The target is an OmpA family protein from a Nitrospinota bacterium.

Target sequence: MTVAGNNIIKQVFELLHQFNYDVKIEGHTDNAPIRTERFPSNWELSAARAAEVARELVEAGFPPTQLSIEGFAQYRPKVPNDSPQARATNRRIEIVYQRGSVRKHMVDVLRRNNR

Starting nanobody (VHH), numbered sequentially along the chain: QVQLVESGGGLVQAGGSLRLSCAASGYTVAEYDNGWFRQAPGKEREGVAAMLQEYPVLLYADSVKGRFTISRDKGKNTVYLQMDSLKPEDTATYYCAALDSDKRPDEPDHWGQGTQVTVSS

A model of the two together, with the target as the first chain:
Amino acid sequence: MTVAGNNIIKQVFELLHQFNYDVKIEGHTDNAPIRTERFPSNWELSAARAAEVARELVEAGFPPTQLSIEGFAQYRPKVPNDSPQARATNRRIEIVYQRGSVRKHMVDVLRRNNR
Amino acid sequence: QVQLVESGGGLVQAGGSLRLSCAASGYTVAEYDNGWFRQAPGKEREGVAAMLQEYPVLLYADSVKGRFTISRDKGKNTVYLQMDSLKPEDTATYYCAALDSDKRPDEPDHWGQGTQVTVSS
Repeated sequence: MTVAGNNIIKQVFELLHQFNYDVKIEGHTDNAPIRTERFPSNWELSAARAAEVARELVEAGFPPTQLSIEGFAQYRPKVPNDSPQARATNRRIEIVYQRGSVRKHMVDVLRRNNR
Repeated sequence: QVQLVESGGGLVQAGGSLRLSCAASGYTVAEYDNGWFRQAPGKEREGVAAMLQEYPVLLYADSVKGRFTISRDKGKNTVYLQMDSLKPEDTATYYCAALDSDKRPDEPDHWGQGTQVTVSS
């Protein structure tokens, strides 16, 4: 899986650059069963896919201390799994970004004021 | 020449829904990363939702996750933002964008003119 050169993540980050953001990467599958040595279930598959995206973000310069991953297997479908197209839609990564915790804002204010 | 036209904005009560549309011409929506951004008066523009070109990698701001859904219809060459459970804090001008995911020197990002969404309490 590739995030096409990570350009959109970089552009979203640049537009939001005034805030200290935390990012959560959610992996999702369709309802097709999987059982392999590497991926005994869709739980492992979805978590591994989220981890791949996390590695790409770190390589693109995102702070690793502000990333987390979650795997949801097939249990959070975007649409019912009743066609090949619907299953393709459910096989996805969702990236949720939020303004950072208040823990960092006070430090930034003090640094500005000590100039 | 790439053109993006937003529609579907308006005045709505809190808890209501709107669907924004971004009709694209001069390109196929599947050839770009697509995003929705918003700007309230006196605030900086912020990213709301985005969809990558080739994989269904979706990005959402935490403030809208679970309430807003980005999608596209290749047949109509249109990107949508379904907005449910609207709050007064969602009041802003909403812009769609076509973002070039892999070409730096060739073409700038493309933006629509914006559509106003006003959520009354």

All structures and effects on binding described here are computed predictions, and none comes from a laboratory measurement.

The first variant changes Leu58 to Tyr in the binder's CDR2. The leucine rests against the target's Lys78 and Glu94, while its backbone hydrogen-bonds to the target's Ile93 and Ile95. Predicted binding after this mutation is improved, and the variant becomes the current lead.

Tyr58 keeps those contacts and also reaches the target's Arg92, plausibly because a broad aromatic ring with a polar tip suits long, charged side chains. The pose shifts too, so the gain may not be purely local. The binder's Tyr55 meets the target's Ile93 and its Ile70 forms a backbone hydrogen bond to the target's Lys78, while its Glu46 loses a salt bridge to the target's Arg99.

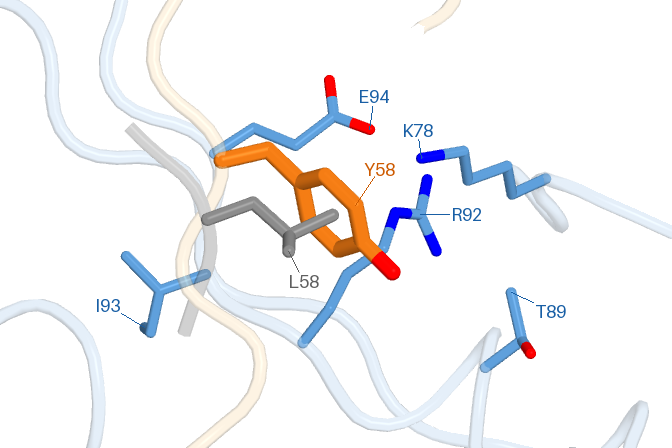
Leu58 to Tyr, with the old side chain in gray, the new one in orange, and target residues including Lys78, Arg92 and Glu94 in blue. Only one of the repeated predictions is pictured each time, with dashes for its possible hydrogen bonds; the description keeps to bonds found in a majority of the models.

Also in CDR2, Tyr55 to Phe removes the hydroxyl from a ring lying against the target's Arg92 and Ile93. Interaction with the target is expected to be essentially unaffected, and the current lead stands. Phe55 keeps both neighbours and adds the target's Arg49, suggesting that the hydroxyl is dispensable. The pose moves, and at the target's Gln11 a hydrogen bond from the binder's Asp33 gives way to packing by its Leu99.

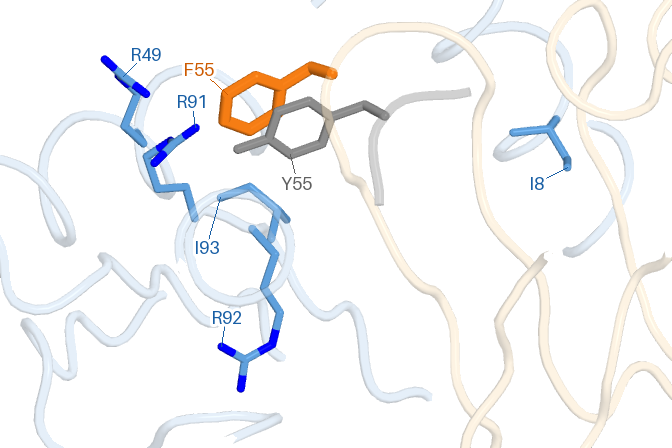
Tyr55 to Phe beside the target's Arg49, Arg92 and Ile93.

The next variant pairs Asp33 to Ala in CDR1 with Asp106 to Gly in CDR3. Asp33 hydrogen-bonds to the target's helical Gln11, whereas Asp106 has no consistent partner. In this binder, the pair boosts predicted binding, and both mutations pass into the current lead.

Ala33 now packs against Gln11, Gly106 grazes the target's Glu14 and His17, and the binder's Val48 gains a backbone hydrogen bond to the target's Tyr97. Removing a carboxylate could lower the cost of burying position 33, or ease repulsion between position 106 and Glu14. Neither mutation is tested alone, so the credit cannot be assigned.

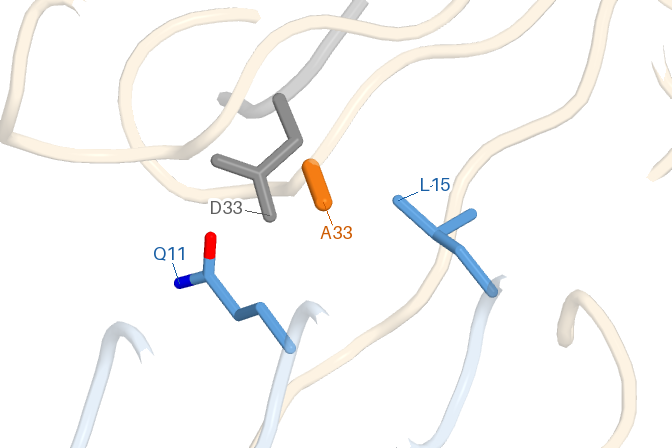
Asp33 to Ala beside the target's Gln11 and Leu15.

Tyr55 to Phe is tried again in this new background, where the tyrosine sits against the target's Thr2 and Ile8. Computed binding strength seems level with the current lead, which is retained. Phe55 leaves those residues and only brushes the target's Ile93. The ring's changing partners suggest that it has no fixed pocket.

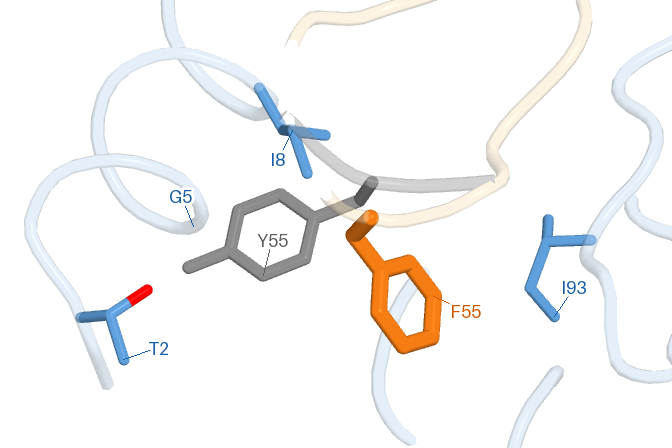
Tyr55 to Phe with the target's Thr2, Ile8 and Ile93.

Another variant combines Tyr55 to Phe with Glu107 to Ser in CDR3. The tyrosine touches the target's Thr2 and Ile8, and the glutamate makes no lasting contact. The combination has no appreciable effect on modelled binding and is not kept. Neither new side chain settles on the target, which suggests that the interface can do without the packing at position 55.

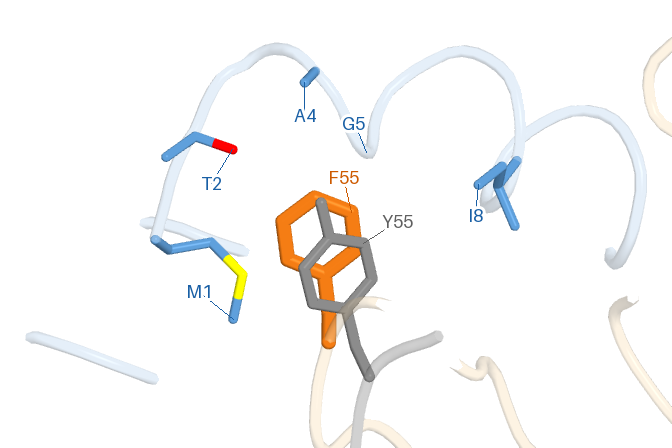
Tyr55 to Phe near the target's Thr2, Ala4 and Ile8.

Ser101 to Thr adds a methyl group to a CDR3 residue that hydrogen-bonds to the target's Asn7. This sequence is predicted to bind about as tightly as the current lead, so serine stays. Thr101 trades the hydrogen bond for packing against the target's Gln11, one helical turn along, and the binder's Val48 loses its backbone bond to the target's Tyr97. The changes may offset one another, or each may matter little.

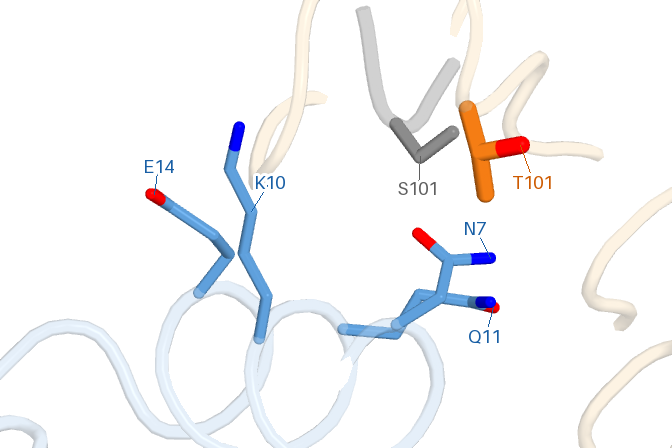
Ser101 to Thr among the target's Asn7, Lys10, Gln11 and Glu14.

Lys103 to Gly strips a CDR3 side chain that only skims the target's Glu14. Predicted binding after the mutation is about the same, and the current lead is unchanged. Gly103 makes similarly faint contact with Glu14. Despite their opposite charges, the lysine and glutamate apparently form no useful pair.

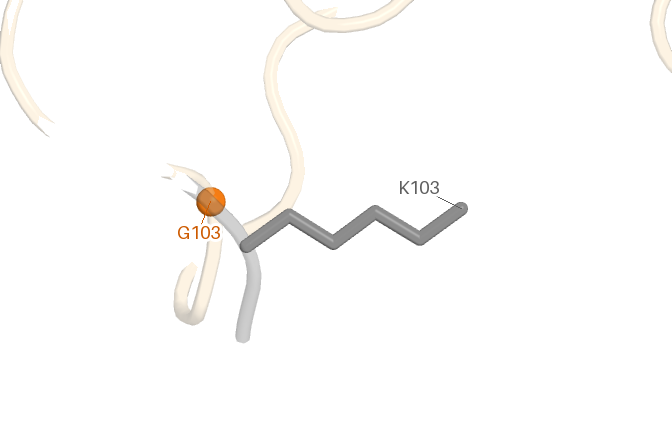
Lys103 to Gly, with no target residue near enough to be drawn.

Val57 to Ile enlarges a CDR2 side chain nestled against Ile93 and Ile95 of the target's strand. Interaction with the target should be unaffected according to the prediction, and valine is kept. Ile57 touches the same isoleucines. Both side chains are hydrophobic and beta-branched, a natural match for a nonpolar strand surface, and valine probably covers it adequately already.

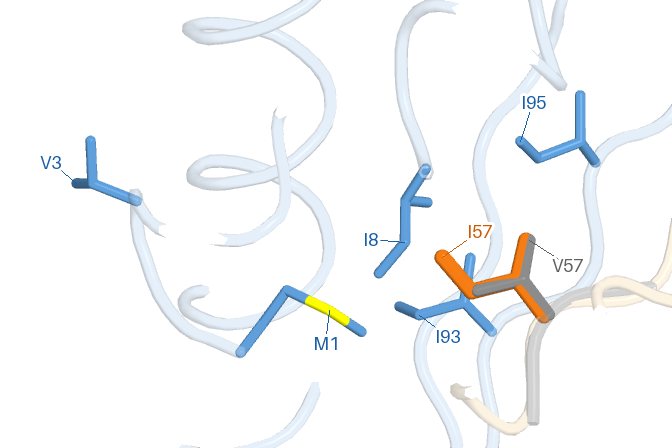
Val57 to Ile with the target's Ile8, Ile93 and Ile95.

Lys103 to Val and Gly106 to Lys come together in CDR3. Both original residues lie at the fringe of the target's Glu14, and Gly106 also grazes its His17. The pair does not noticeably alter computed binding and is set aside. Neither replacement holds a contact, so moving the positive charge along the loop yields no salt bridge to Glu14.

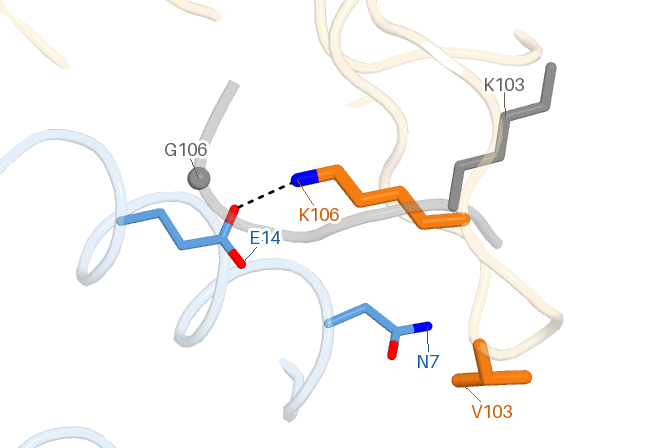
Lys103 to Val and Gly106 to Lys near the target's Asn7 and Glu14, with the old binder superimposed on the new pose.

Tyr55 to Ile replaces the CDR2 ring that touches the target's Thr2 and Ile8 with a branched aliphatic group. Predicted binding strength seems on a par with the current lead, which keeps its tyrosine. Ile55 retains only the Ile8 contact. Taken with the phenylalanine variants, this implies that neither the hydroxyl nor the ring is required.

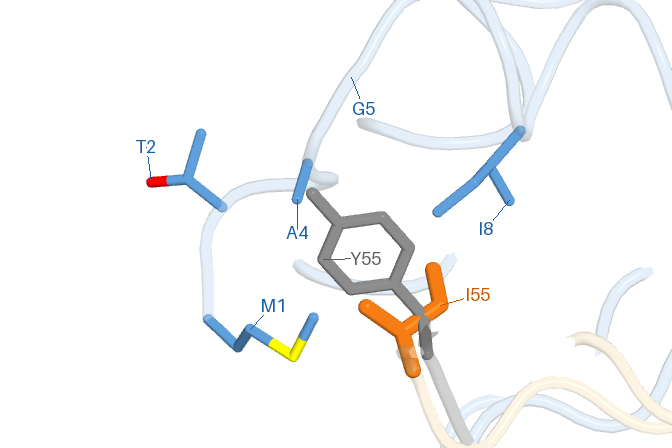
Tyr55 to Ile near the target's Thr2, Ala4 and Ile8.

Ala50 to Gly removes a CDR2 methyl group that rests on the target's helical Leu15. The mutation has no clear effect on predicted binding and is not carried forward. Gly50 is left only just touching Leu15, so the methyl's packing seems to be worth little.

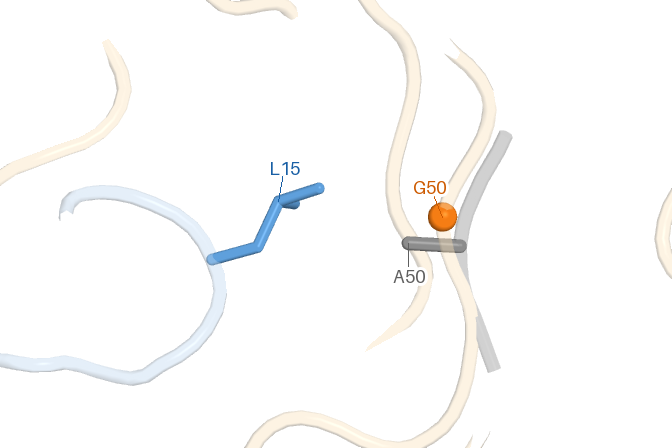
Ala50 to Gly beside the target's Leu15.

In CDR3, Leu99 to Phe alters a side chain lying against the target's Glu14 and Leu15. The resulting sequence is expected to bind with much the same tightness, and the current lead remains. Phe99 finds no stable contact with the target. Since the leucine's packing can go without evident cost, it is probably not an anchor.

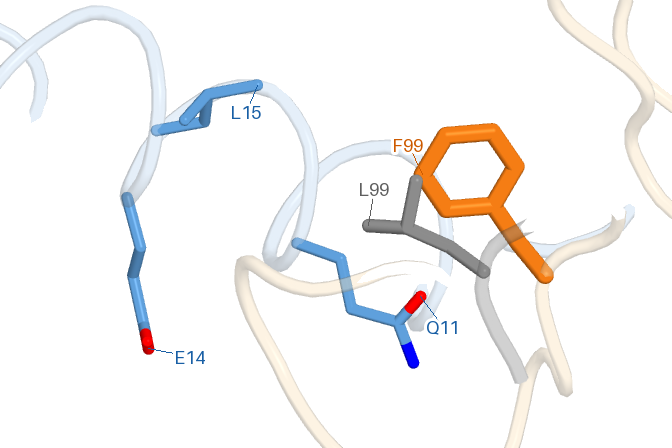
Leu99 to Phe with the target's Gln11, Glu14 and Leu15.

Asp102 to Tyr replaces a CDR3 carboxylate in marginal contact with the target's Lys10. Modelled binding after this change is roughly unchanged, so aspartate stays. Tyr102 has no consistent partner. Elsewhere, the binder's Asp100 meets the target's Gln11, and its Val48 loses the backbone bond to the target's Tyr97. Any attraction between Asp102 and Lys10 appears to be minor.

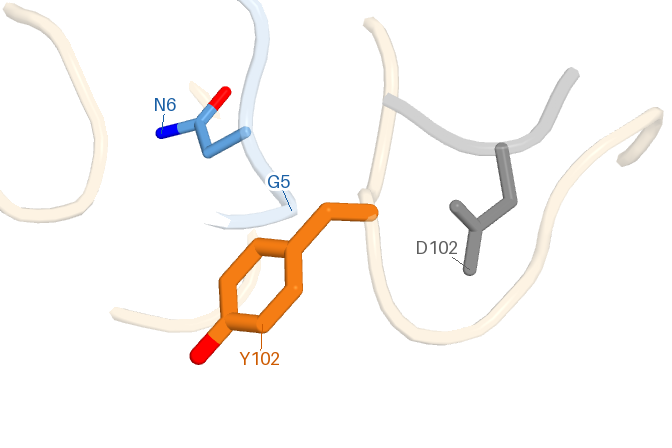
Asp102 to Tyr near the target's Gly5 and Asn6, with the old binder superimposed on the new pose.

Asp102 to His puts a smaller, polar ring in place of the same aspartate at the edge of the target's Lys10. Interaction with the target is predicted to be unaffected, and the current lead holds. His102 brushes the target's Asn7, the binder's Glu54 picks up the target's Ile8, and the binder's Val48 again loses its bond to the target's Tyr97. Position 102 seems too peripheral to discriminate among these side chains.

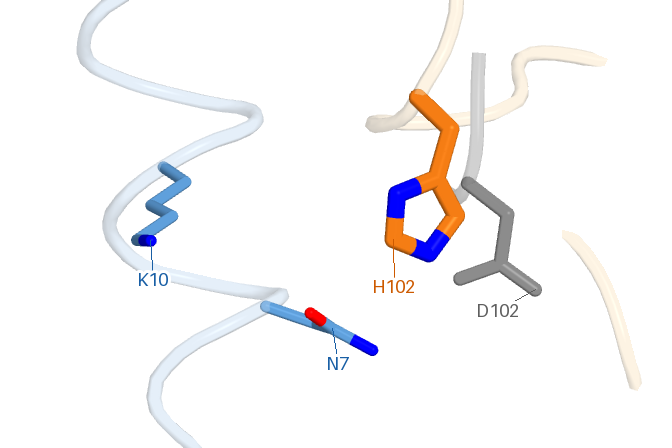
Asp102 to His beside the target's Asn7 and Lys10.

Glu107 to Ala removes a CDR3 charge that has no steady partner on the target. In this binder, the mutation does not alter expected binding and is not adopted. Ala107 likewise stays clear, although the binder's Val57 gains contact with the target's Ile8. As with serine here, shedding this negative charge brings no evident benefit.

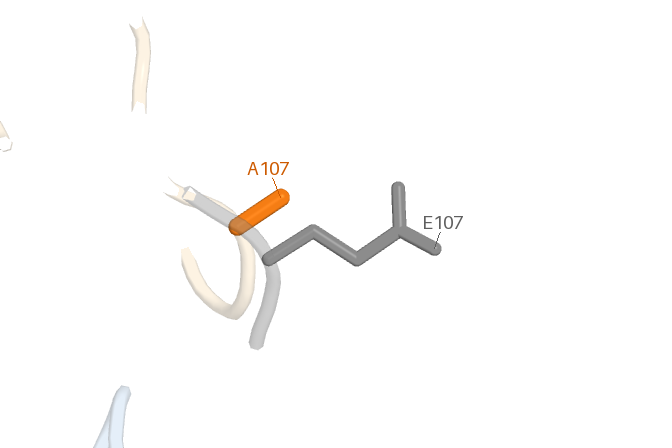
Glu107 to Ala, with no target residue within drawing range.

Ala33 to Asn in CDR1 is combined with Tyr58 to Trp in CDR2. The alanine packs against the target's Gln11. The tyrosine lies on the target's Lys78, Arg92 and Glu94, with backbone bonds to its Ile93 and Ile95. Predicted binding strength is lower than for the current lead, so both mutations are dropped.

Asn33 keeps the packing and adds a hydrogen bond to Gln11. Trp58 preserves the backbone bonds and the Lys78 and Arg92 contacts, but exchanges Glu94 for the target's Thr89. The larger ring may fit less well, or a polar group at position 33 may cost more to bury than its hydrogen bond repays. Either mutation, or both, could be responsible.

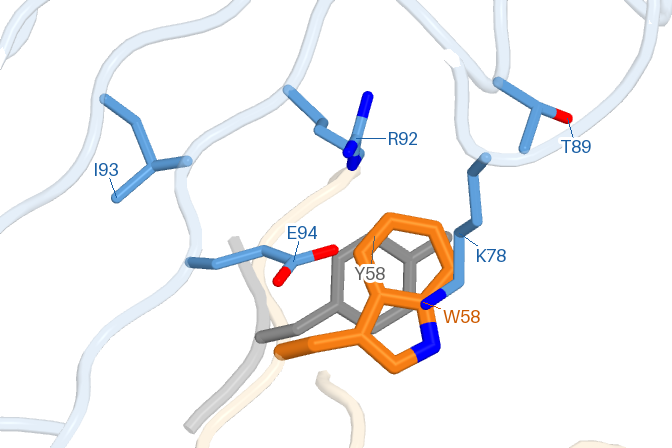
Tyr58 to Trp among the target's Lys78, Thr89, Arg92 and Glu94.

Asp109 to Tyr changes a CDR3 residue that has no lasting target contact in the current lead. The mutation improves predicted binding, and this variant becomes the current lead. Tyr109 makes no steady contact either, and the only addition is the binder's Glu54 packing on the target's Ala4. The contacts do not really explain the gain, though an indirect effect on loop shape is possible.

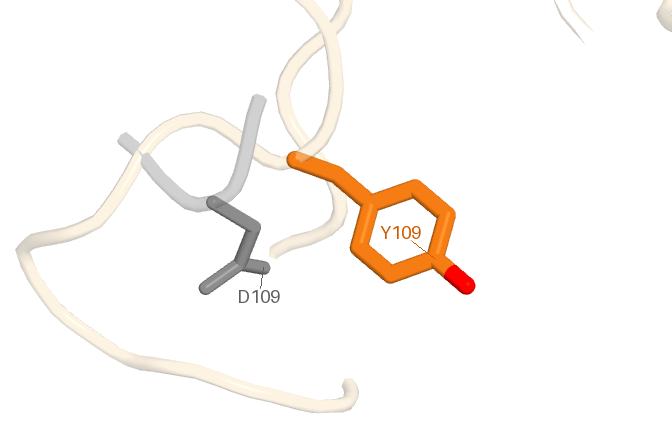
Asp109 to Tyr, with no target residue close enough to appear.

Ala50 to Trp introduces a large ring in CDR2, where the alanine now only grazes the target's Leu15. This sequence is computed to bind with about the same tightness, and alanine is retained. Trp50 does pack against Leu15. With glycine also tolerated, side-chain size here seems to matter little.

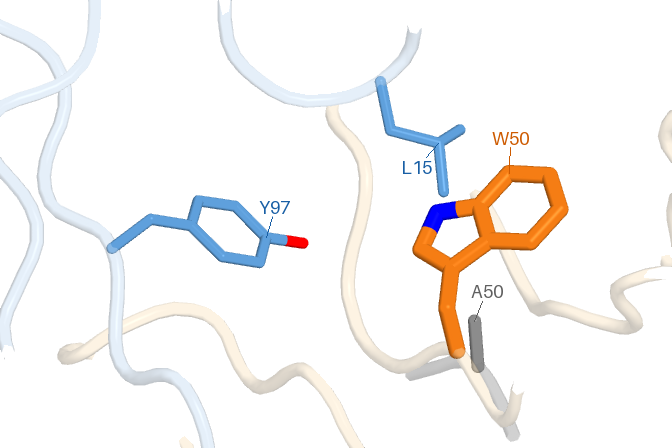
Ala50 to Trp with the target's Leu15 and Tyr97.

The best design overall carries Asp33 to Ala, Leu58 to Tyr, Asp106 to Gly and Asp109 to Tyr. It is predicted to bind far better than the starting nanobody, and its interface is modelled with confidence.

Final sequence: QVQLVESGGGLVQAGGSLRLSCAASGYTVAEYANGWFRQAPGKEREGVAAMLQEYPVYLYADSVKGRFTISRDKGKNTVYLQMDSLKPEDTATYYCAALDSDKRPGEPYHWGQGTQVTVSS

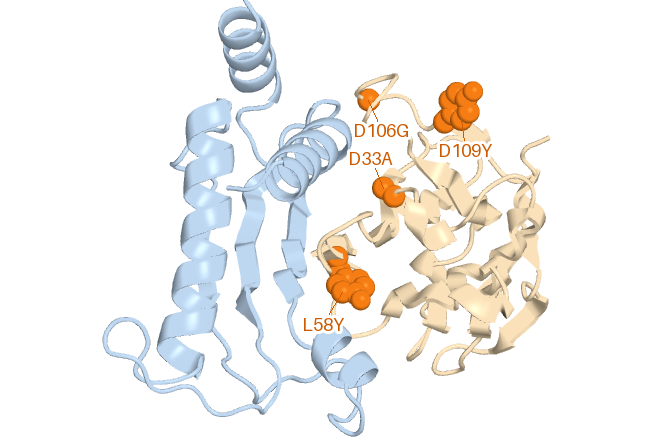
The whole final complex, with the target in pale blue, the binder in pale orange and side chains that differ from the start as orange spheres.

The predictions favor an interface carried by CDR2 and the adjoining framework, paired along the target's strand. Binder Pro56, Tyr58, Tyr60 and Asp62 make backbone hydrogen bonds with target Ile93, Ile95 and Tyr97, and binder Gly47 and Ile70 add bonds to target Tyr97 and Lys78. Tyrosine is the preferred side chain tested at position 58, against the target's Arg92. Valine or isoleucine suits position 57, over the target's Ile93 and Ile95.

Other supporting contacts are untested by mutation. Binder Phe37, Leu52 and Leu59 supply hydrophobic cover for the target's helical Ile8 and Leu15, and binder Lys65 forms salt bridges with target Glu26 and Glu94.

The predictions also favor Ala33 together with Gly106, and Tyr109, although none contacts the target steadily in the final model. The combination to avoid is Asn33 with Trp58. Extra bulk at positions 50 and 57, substitutions at 55, and the CDR3 changes tried at 99, 101, 102, 103 and 107 offer no predicted advantage.